# Substitutions in a nanobody against an AraC-type domain

The target is an AraC-type arabinose-binding/dimerisation domain-containing protein from Cyanophyceae.

Target sequence: MDSQIQFVDSHSLEPNPAVTAGRVIVSSQNLPWEGIYLEKGENEGFTPDDVTVTQHYFAVNTGPALEWEWKDGRTFKTHRYATGDIWVNPAGVPFSHRIQGHNQFLLLTLDPQKSSTSCPTNRC

Starting nanobody, numbered sequentially: EVQLVESGGGLVQAGGSLRLSCAASGRTFLIDLVGWFRQAPGKERTFVARILLGGTNTYYADSVKGRFTISRDNAKNTVYLQMNSLKPEDTAIYYCAAVIRPSIGDLTRYWGQGTQVTVSS

Backbone model:
Amino acid sequence: MDSQIQFVDSHSLEPNPAVTAGRVIVSSQNLPWEGIYLEKGENEGFTPDDVTVTQHYFAVNTGPALEWEWKDGRTFKTHRYATGDIWVNPAGVPFSHRIQGHNQFLLLTLDPQKSSTSCPTNRC
Amino acid sequence: EVQLVESGGGLVQAGGSLRLSCAASGRTFLIDLVGWFRQAPGKERTFVARILLGGTNTYYADSVKGRFTISRDNAKNTVYLQMNSLKPEDTAIYYCAAVIRPSIGDLTRYWGQGTQVTVSS
Repeated sequence: MDSQIQFVDSHSLEPNPAVTAGRVIVSSQNLPWEGIYLEKGENEGFTPDDVTVTQHYFAVNTGPALEWEWKDGRTFKTHRYATGDIWVNPAGVPFSHRIQGHNQFLLLTLDPQKSSTSCPTNRC
Repeated sequence: EVQLVESGGGLVQAGGSLRLSCAASGRTFLIDLVGWFRQAPGKERTFVARILLGGTNTYYADSVKGRFTISRDNAKNTVYLQMNSLKPEDTAIYYCAAVIRPSIGDLTRYWGQGTQVTVSS
């Protein structure tokens, strides 16, 4: 099944279905969790450009170490993404990055708090 | 469904100020982001500013940074765009948009009808 995490274009705020985290092996989609979503999966490359996620987005490399590029200003910079390394994108923050070839991941999203006294979910 | 109504537009002299409002109704608890966009005559709609309704994250187009401020009033389900130091090039129809997420895999973007802002020299 496909990843349930949807990306929006940073400039239009329109959902961009051409951008996908990949194929899901197992997820929390059918669990009674609120405000938290977890998926484990894989992809054959991941090259989002100028997108964002409306939830706090955490990506863990669960596969072999790989080279990972992300945009810093106008240019992509290369970083080592070791097994167990975590990348964090706060909700709404634009990003562009590239992972070439097969990659394996654990992705966690947390709904942002919508009130001034907020908890990590919108249950409050 | 979510409905958005913009208000606060009008005619103002260059250097002046206006505050736009985007009032949301319906299933407003589903709204993750609200953004302001503008469309000048004969041009494409362009991004102005947006606010994440969870947390404090804001983002502005370079052309308005330092002059415009986006904010929210949770009690009124309303997002504001405070526009200061207005210039004739700010003349446009201003639209708000909301990104809603009824479920993890189901994002939709809704638009308001727009409000006219005219900045005279």

All structures and binding outcomes here are computed predictions, not measurements.

## Round 1: Y59G+G105M+L107I+R109H

Is binding impaired by Y59G+G105M+L107I+R109H? Yes, severely, the prediction says, and the starting design remains the running best.

No reliable pose emerges. Originally, Y59 in CDR2 rests on target P94, while in CDR3, L107 lies against target Q6, V8 and P15, and R109 forms a salt bridge with target E14. Glycine offers no ring and histidine is short and mostly neutral, but the blame cannot be divided.

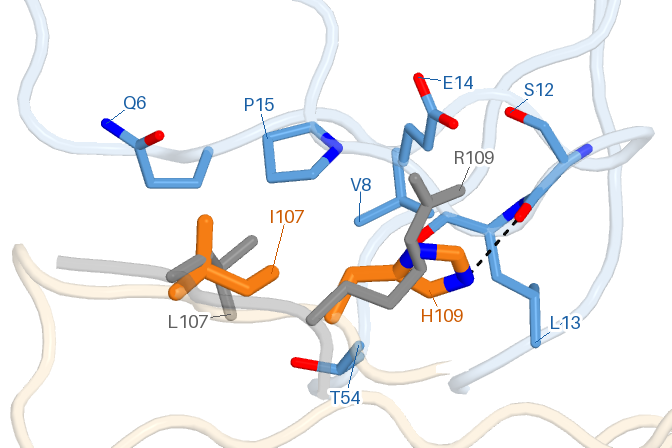
L107I and R109H near target Q6, E14 and P15, with old side chains gray, new ones orange and target residues blue. In every panel, a dashed line is a polar contact in that particular model; some don't hold up in repeat predictions, and the text doesn't count them.

## Round 2: F29R+L53Q+G55H+G105Q

Would ordering F29R+L53Q+G55H+G105Q give us a better binder? No, a predicted worse one, so we pass.

Q53, H55 and Q105 turn glancing contacts into packing on target Q113, P112 and Q4, respectively. But CDR1 loses its backbone hydrogen bonds and its D32 salt bridge to target K114, which may outweigh the gains.

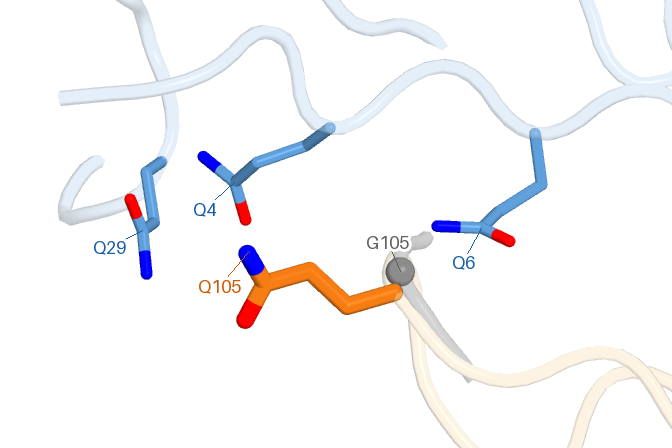
G105Q with target Q4, Q6 and Q29.

## Round 3: D32E

Does D32E help or harm? It helps predicted binding and becomes the running best.

This CDR1 residue still packs against and hydrogen-bonds to target T54. Yet its salt bridge to target K114 disappears, as do backbone hydrogen bonds from CDR3 to target Q6. Glutamate's extra reach may suit the site, but the contacts do not explain the gain.

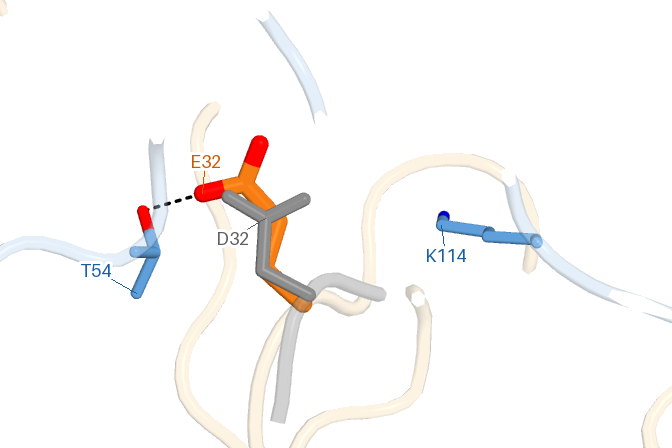
D32E with target T54 and K114.

## Round 4: R50I+L52I+R101T+R109N

What does R50I+L52I+R101T+R109N do to binding strength? Predicted strength falls steeply, and the running best stands.

The complex cannot be modelled with confidence. Gone are R50, which hydrogen-bonds to target S10 and G92, and R101 and R109, which pair with target D111 and E14. Shorter, neutral replacements probably cannot supply those interactions.

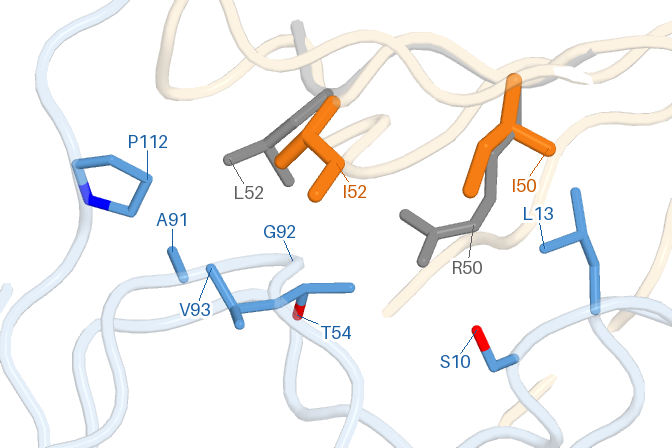
R50I and L52I laid onto the earlier pose, near target S10, T54 and G92.

## Round 5: R50K

Does R50K hurt binding? Yes, badly in the prediction, so arginine stays.

Lysine keeps the charge at this CDR2 position and hydrogen-bonds to target T52, but gives up the bonds to target S10 and G92 and the packing on target L13. Charge alone seems insufficient: arginine's broad guanidinium group can bridge separate acceptors more readily.

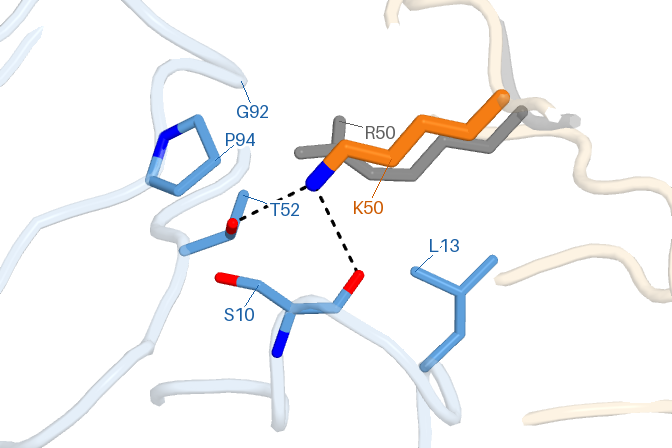
R50K with target S10, L13, T52 and G92.

## Round 6: L33I+R50S+I104G+L107F

Could L33I+R50S+I104G+L107F give a tighter hold? No, a far looser one is predicted, and none is kept.

There is no trustworthy pose. Serine lacks R50's reach, glycine removes the side chain with which I104 touches target Q4 and Y37, and phenylalanine adds bulk beside target Q6 and P15. Any of these could contribute.

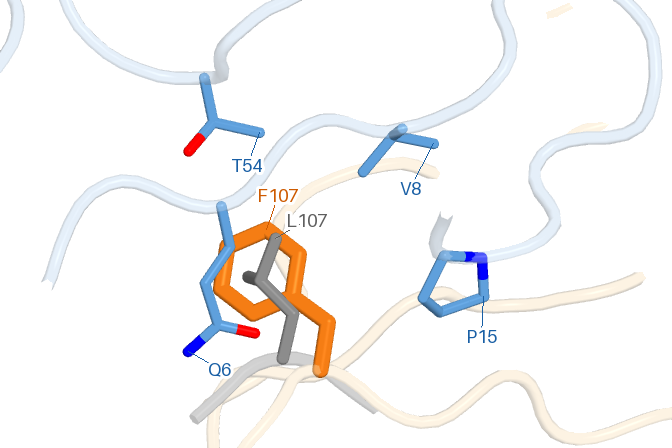
L107F with target Q6, V8 and P15.

## Round 7: E32D+L52A+G54D+I100F

Is binding impaired by E32D+L52A+G54D+I100F? Yes, heavily in the model, leaving the running best unchanged.

The pose shifts. D32 loses the hydrogen bond to target T54, and where L52 packs on target T54 and A91, alanine only grazes A91. D54 and F100 offer little contact. CDR3 regains backbone bonds to target Q6, apparently without compensating.

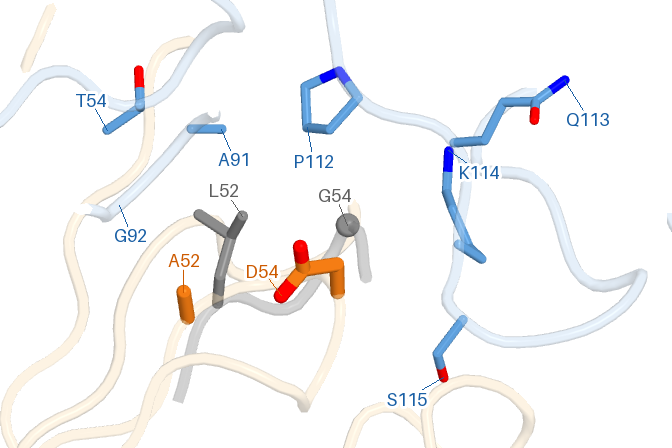
L52A and G54D near target T54, A91 and Q113.

## Round 8: L33R+R50G+G54D+G105P

Would L33R+R50G+G54D+G105P be a better binder to order? No, it is expected to be much worse, and we discard it.

No dependable pose is found. R50's side chain vanishes, and a charge replaces the leucine at 33 that packs on target L13 and T54. Both are plausible liabilities, though neither is isolated here.

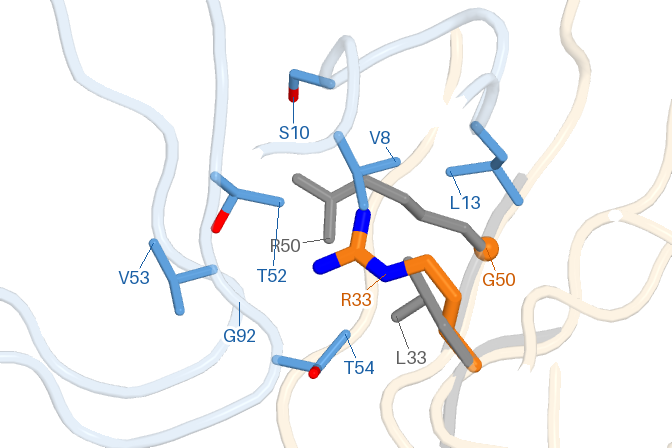
L33R and R50G laid onto the earlier pose, near target S10, L13 and T54.

## Round 9: E32D+L53R+G54D+N57T

Does E32D+L53R+G54D+N57T help or harm? It greatly harms predicted binding and is dropped.

In CDR2, R53 and D54 gain packing on target P112 and Q113, but R53 brings positive charge near target K114, where repulsion is likely. T57 loses asparagine's contact with target G92, and D32 only brushes target T54.

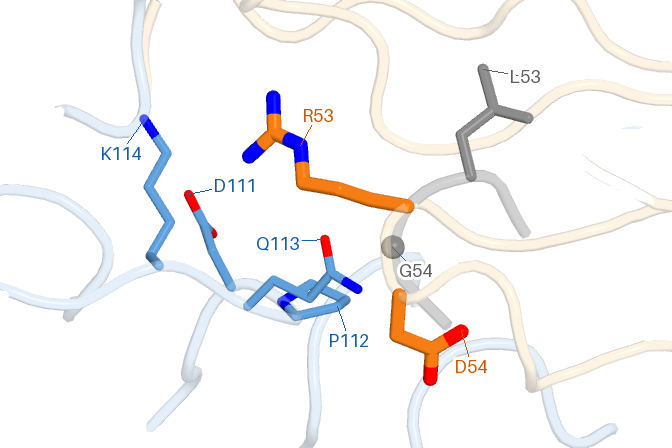
L53R and G54D with target P112, Q113 and K114.

## Round 10: L33Y+I104A+L107I+T108V

How does L33Y+I104A+L107I+T108V affect binding strength? Computed strength decreases, so the running best holds.

Y33 keeps leucine's partners, adds packing on target V8 and G92, and hydrogen-bonds to target T52. I107 also reaches target V8. Meanwhile, A104 loses target Y37 and scarcely meets target Q4. That lost packing may be the cost; added contacts elsewhere guarantee nothing.

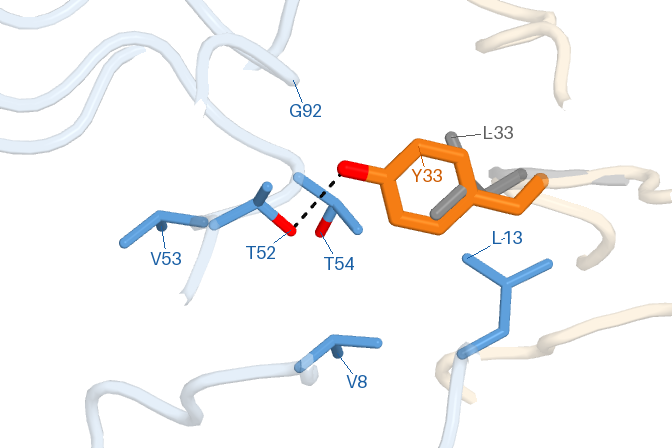
L33Y with target V8, L13, T52 and G92.

## Round 11: R50T

Does R50T hurt binding? Yes, the predicted loss is large, and R50 stays.

This substitution alone leaves no credible pose. Threonine can hydrogen-bond, but is presumably too short to span target S10 and G92. As with lysine, arginine's geometry seems to be what is missing.

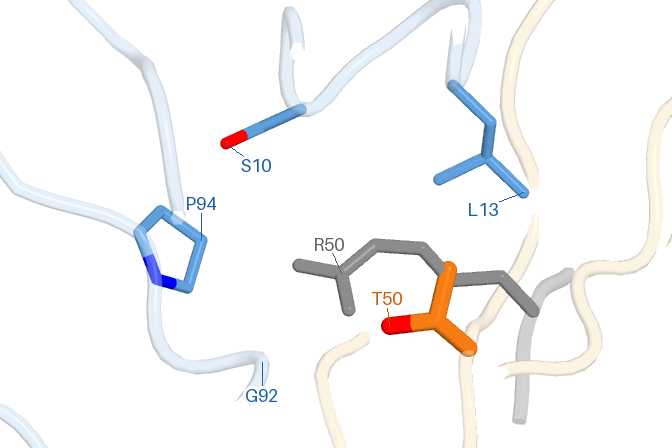
R50T with target S10, L13 and G92.

## Round 12: G35E+N57L+R101Y+I104N

Could G35E+N57L+R101Y+I104N tighten the hold? No, the modelled hold is much looser, and we keep the running best.

The pose becomes uncertain. E35 introduces bulk and charge where a CDR1 glycine skims target L13. Y101 cannot form a salt bridge with target D111, and N104 makes a hydrophobic contact point polar. Their separate effects are unknown.

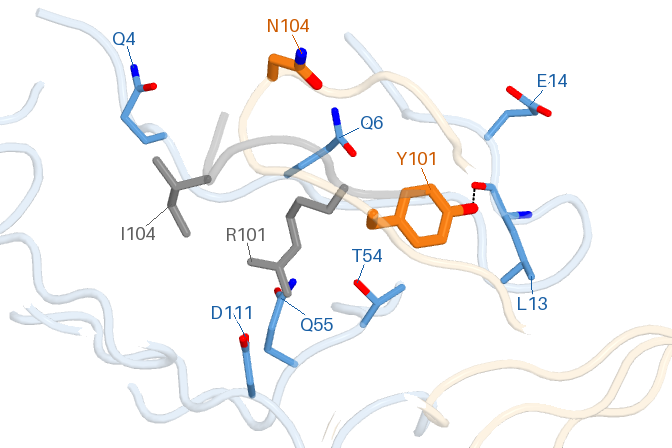
R101Y and I104N near target Q4, Q55 and D111.

## Round 13: G35S

Is binding impaired by G35S? Yes, sharply in the prediction, so glycine stays.

Even this small addition leaves no convincing pose. Glycine's faint contact with target L13 hardly explains that. Perhaps any side chain here crowds L13 or disturbs the binder's own packing, which would also fit G35E.

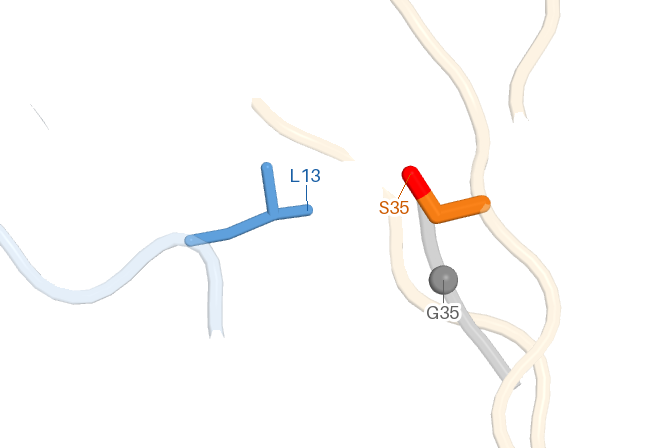
G35S with target L13.

## Round 14: R50M+G54T+N57L+R101Y

Would ordering R50M+G54T+N57L+R101Y get us a better binder? No, a far worse one is predicted, and the running best stands.

The binder cannot be placed reliably. Methionine is long, but cannot donate R50's hydrogen bonds to target S10 and G92. That fits the other replacements at 50, although the accompanying substitutions could also contribute.

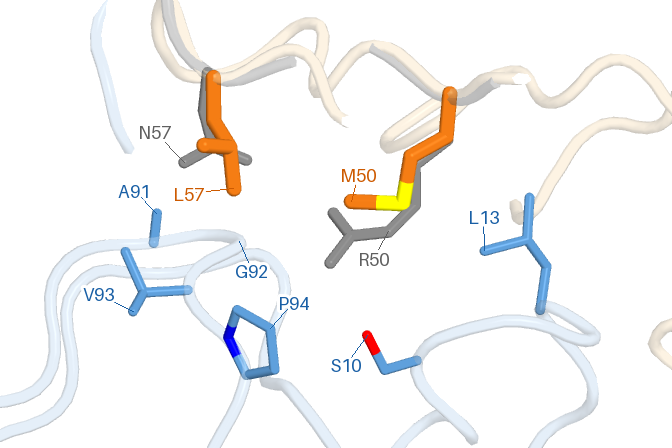
R50M and N57L laid onto the earlier pose, near target S10, A91 and G92.

## Round 15: F29S+L53I+T56P+T108K

Does F29S+L53I+T56P+T108K help or harm? It helps predicted binding and becomes the running best.

S29 and P56 make no lasting target contact, while I53 and K108 only graze target Q113 and P15. Position 29's backbone bond to target K114 goes, I31 gains one to target Q113, and R50 packs on target T52. However, R101 loses its salt bridge to target D111, and E32 sits near that like charge. The contacts leave the gain unexplained, and no single substitution can take credit.

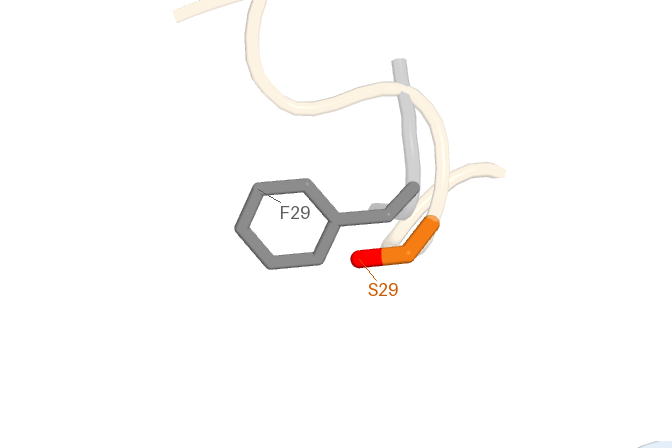
F29S, with no target residue close enough to be drawn.

## What this target wants

The overall best carries F29S+D32E+L53I+T56P+T108K and has a confidently modelled interface.

Final sequence: EVQLVESGGGLVQAGGSLRLSCAASGRTSLIELVGWFRQAPGKERTFVARILIGGPNTYYADSVKGRFTISRDNAKNTVYLQMNSLKPEDTAIYYCAAVIRPSIGDLKRYWGQGTQVTVSS

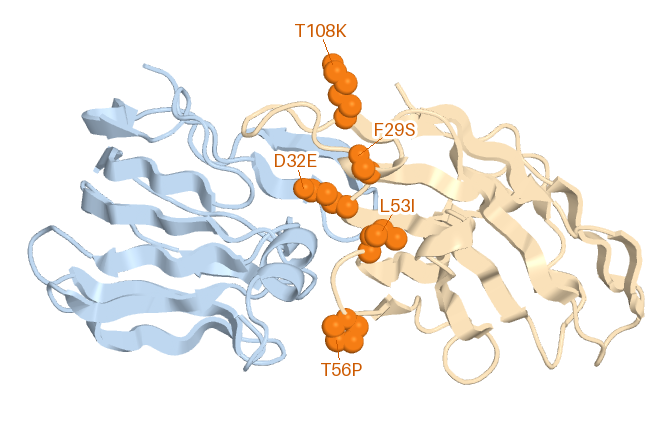
The final complex, target pale blue and binder pale orange, with side chains that differ from the start as orange spheres.

The predictions favor arginine at binder position 50, hydrogen-bonding to the backbone of target S10 and G92; glutamate at 32, against target T54; and glycine at 35, beside target L13. Single substitutions support each of these.

With less direct evidence, they favor hydrophobic side chains at binder positions 33, 37 and 99 around target L13, at 52 on target A91, at 104 on target Q4 and Y37, and at 107 on target Q6 and P15. Binder Y59 rests on target P94, R101 meets target T54 and Q55, and R109 pairs with target E14.

The predictions argue against replacing R50, even with lysine, or adding a side chain at 35. More tentatively, they discourage trimming L52 or I104 and placing positive charge near target K114. Peripheral binder positions 29, 53, 56 and 108 appear to leave more room for change.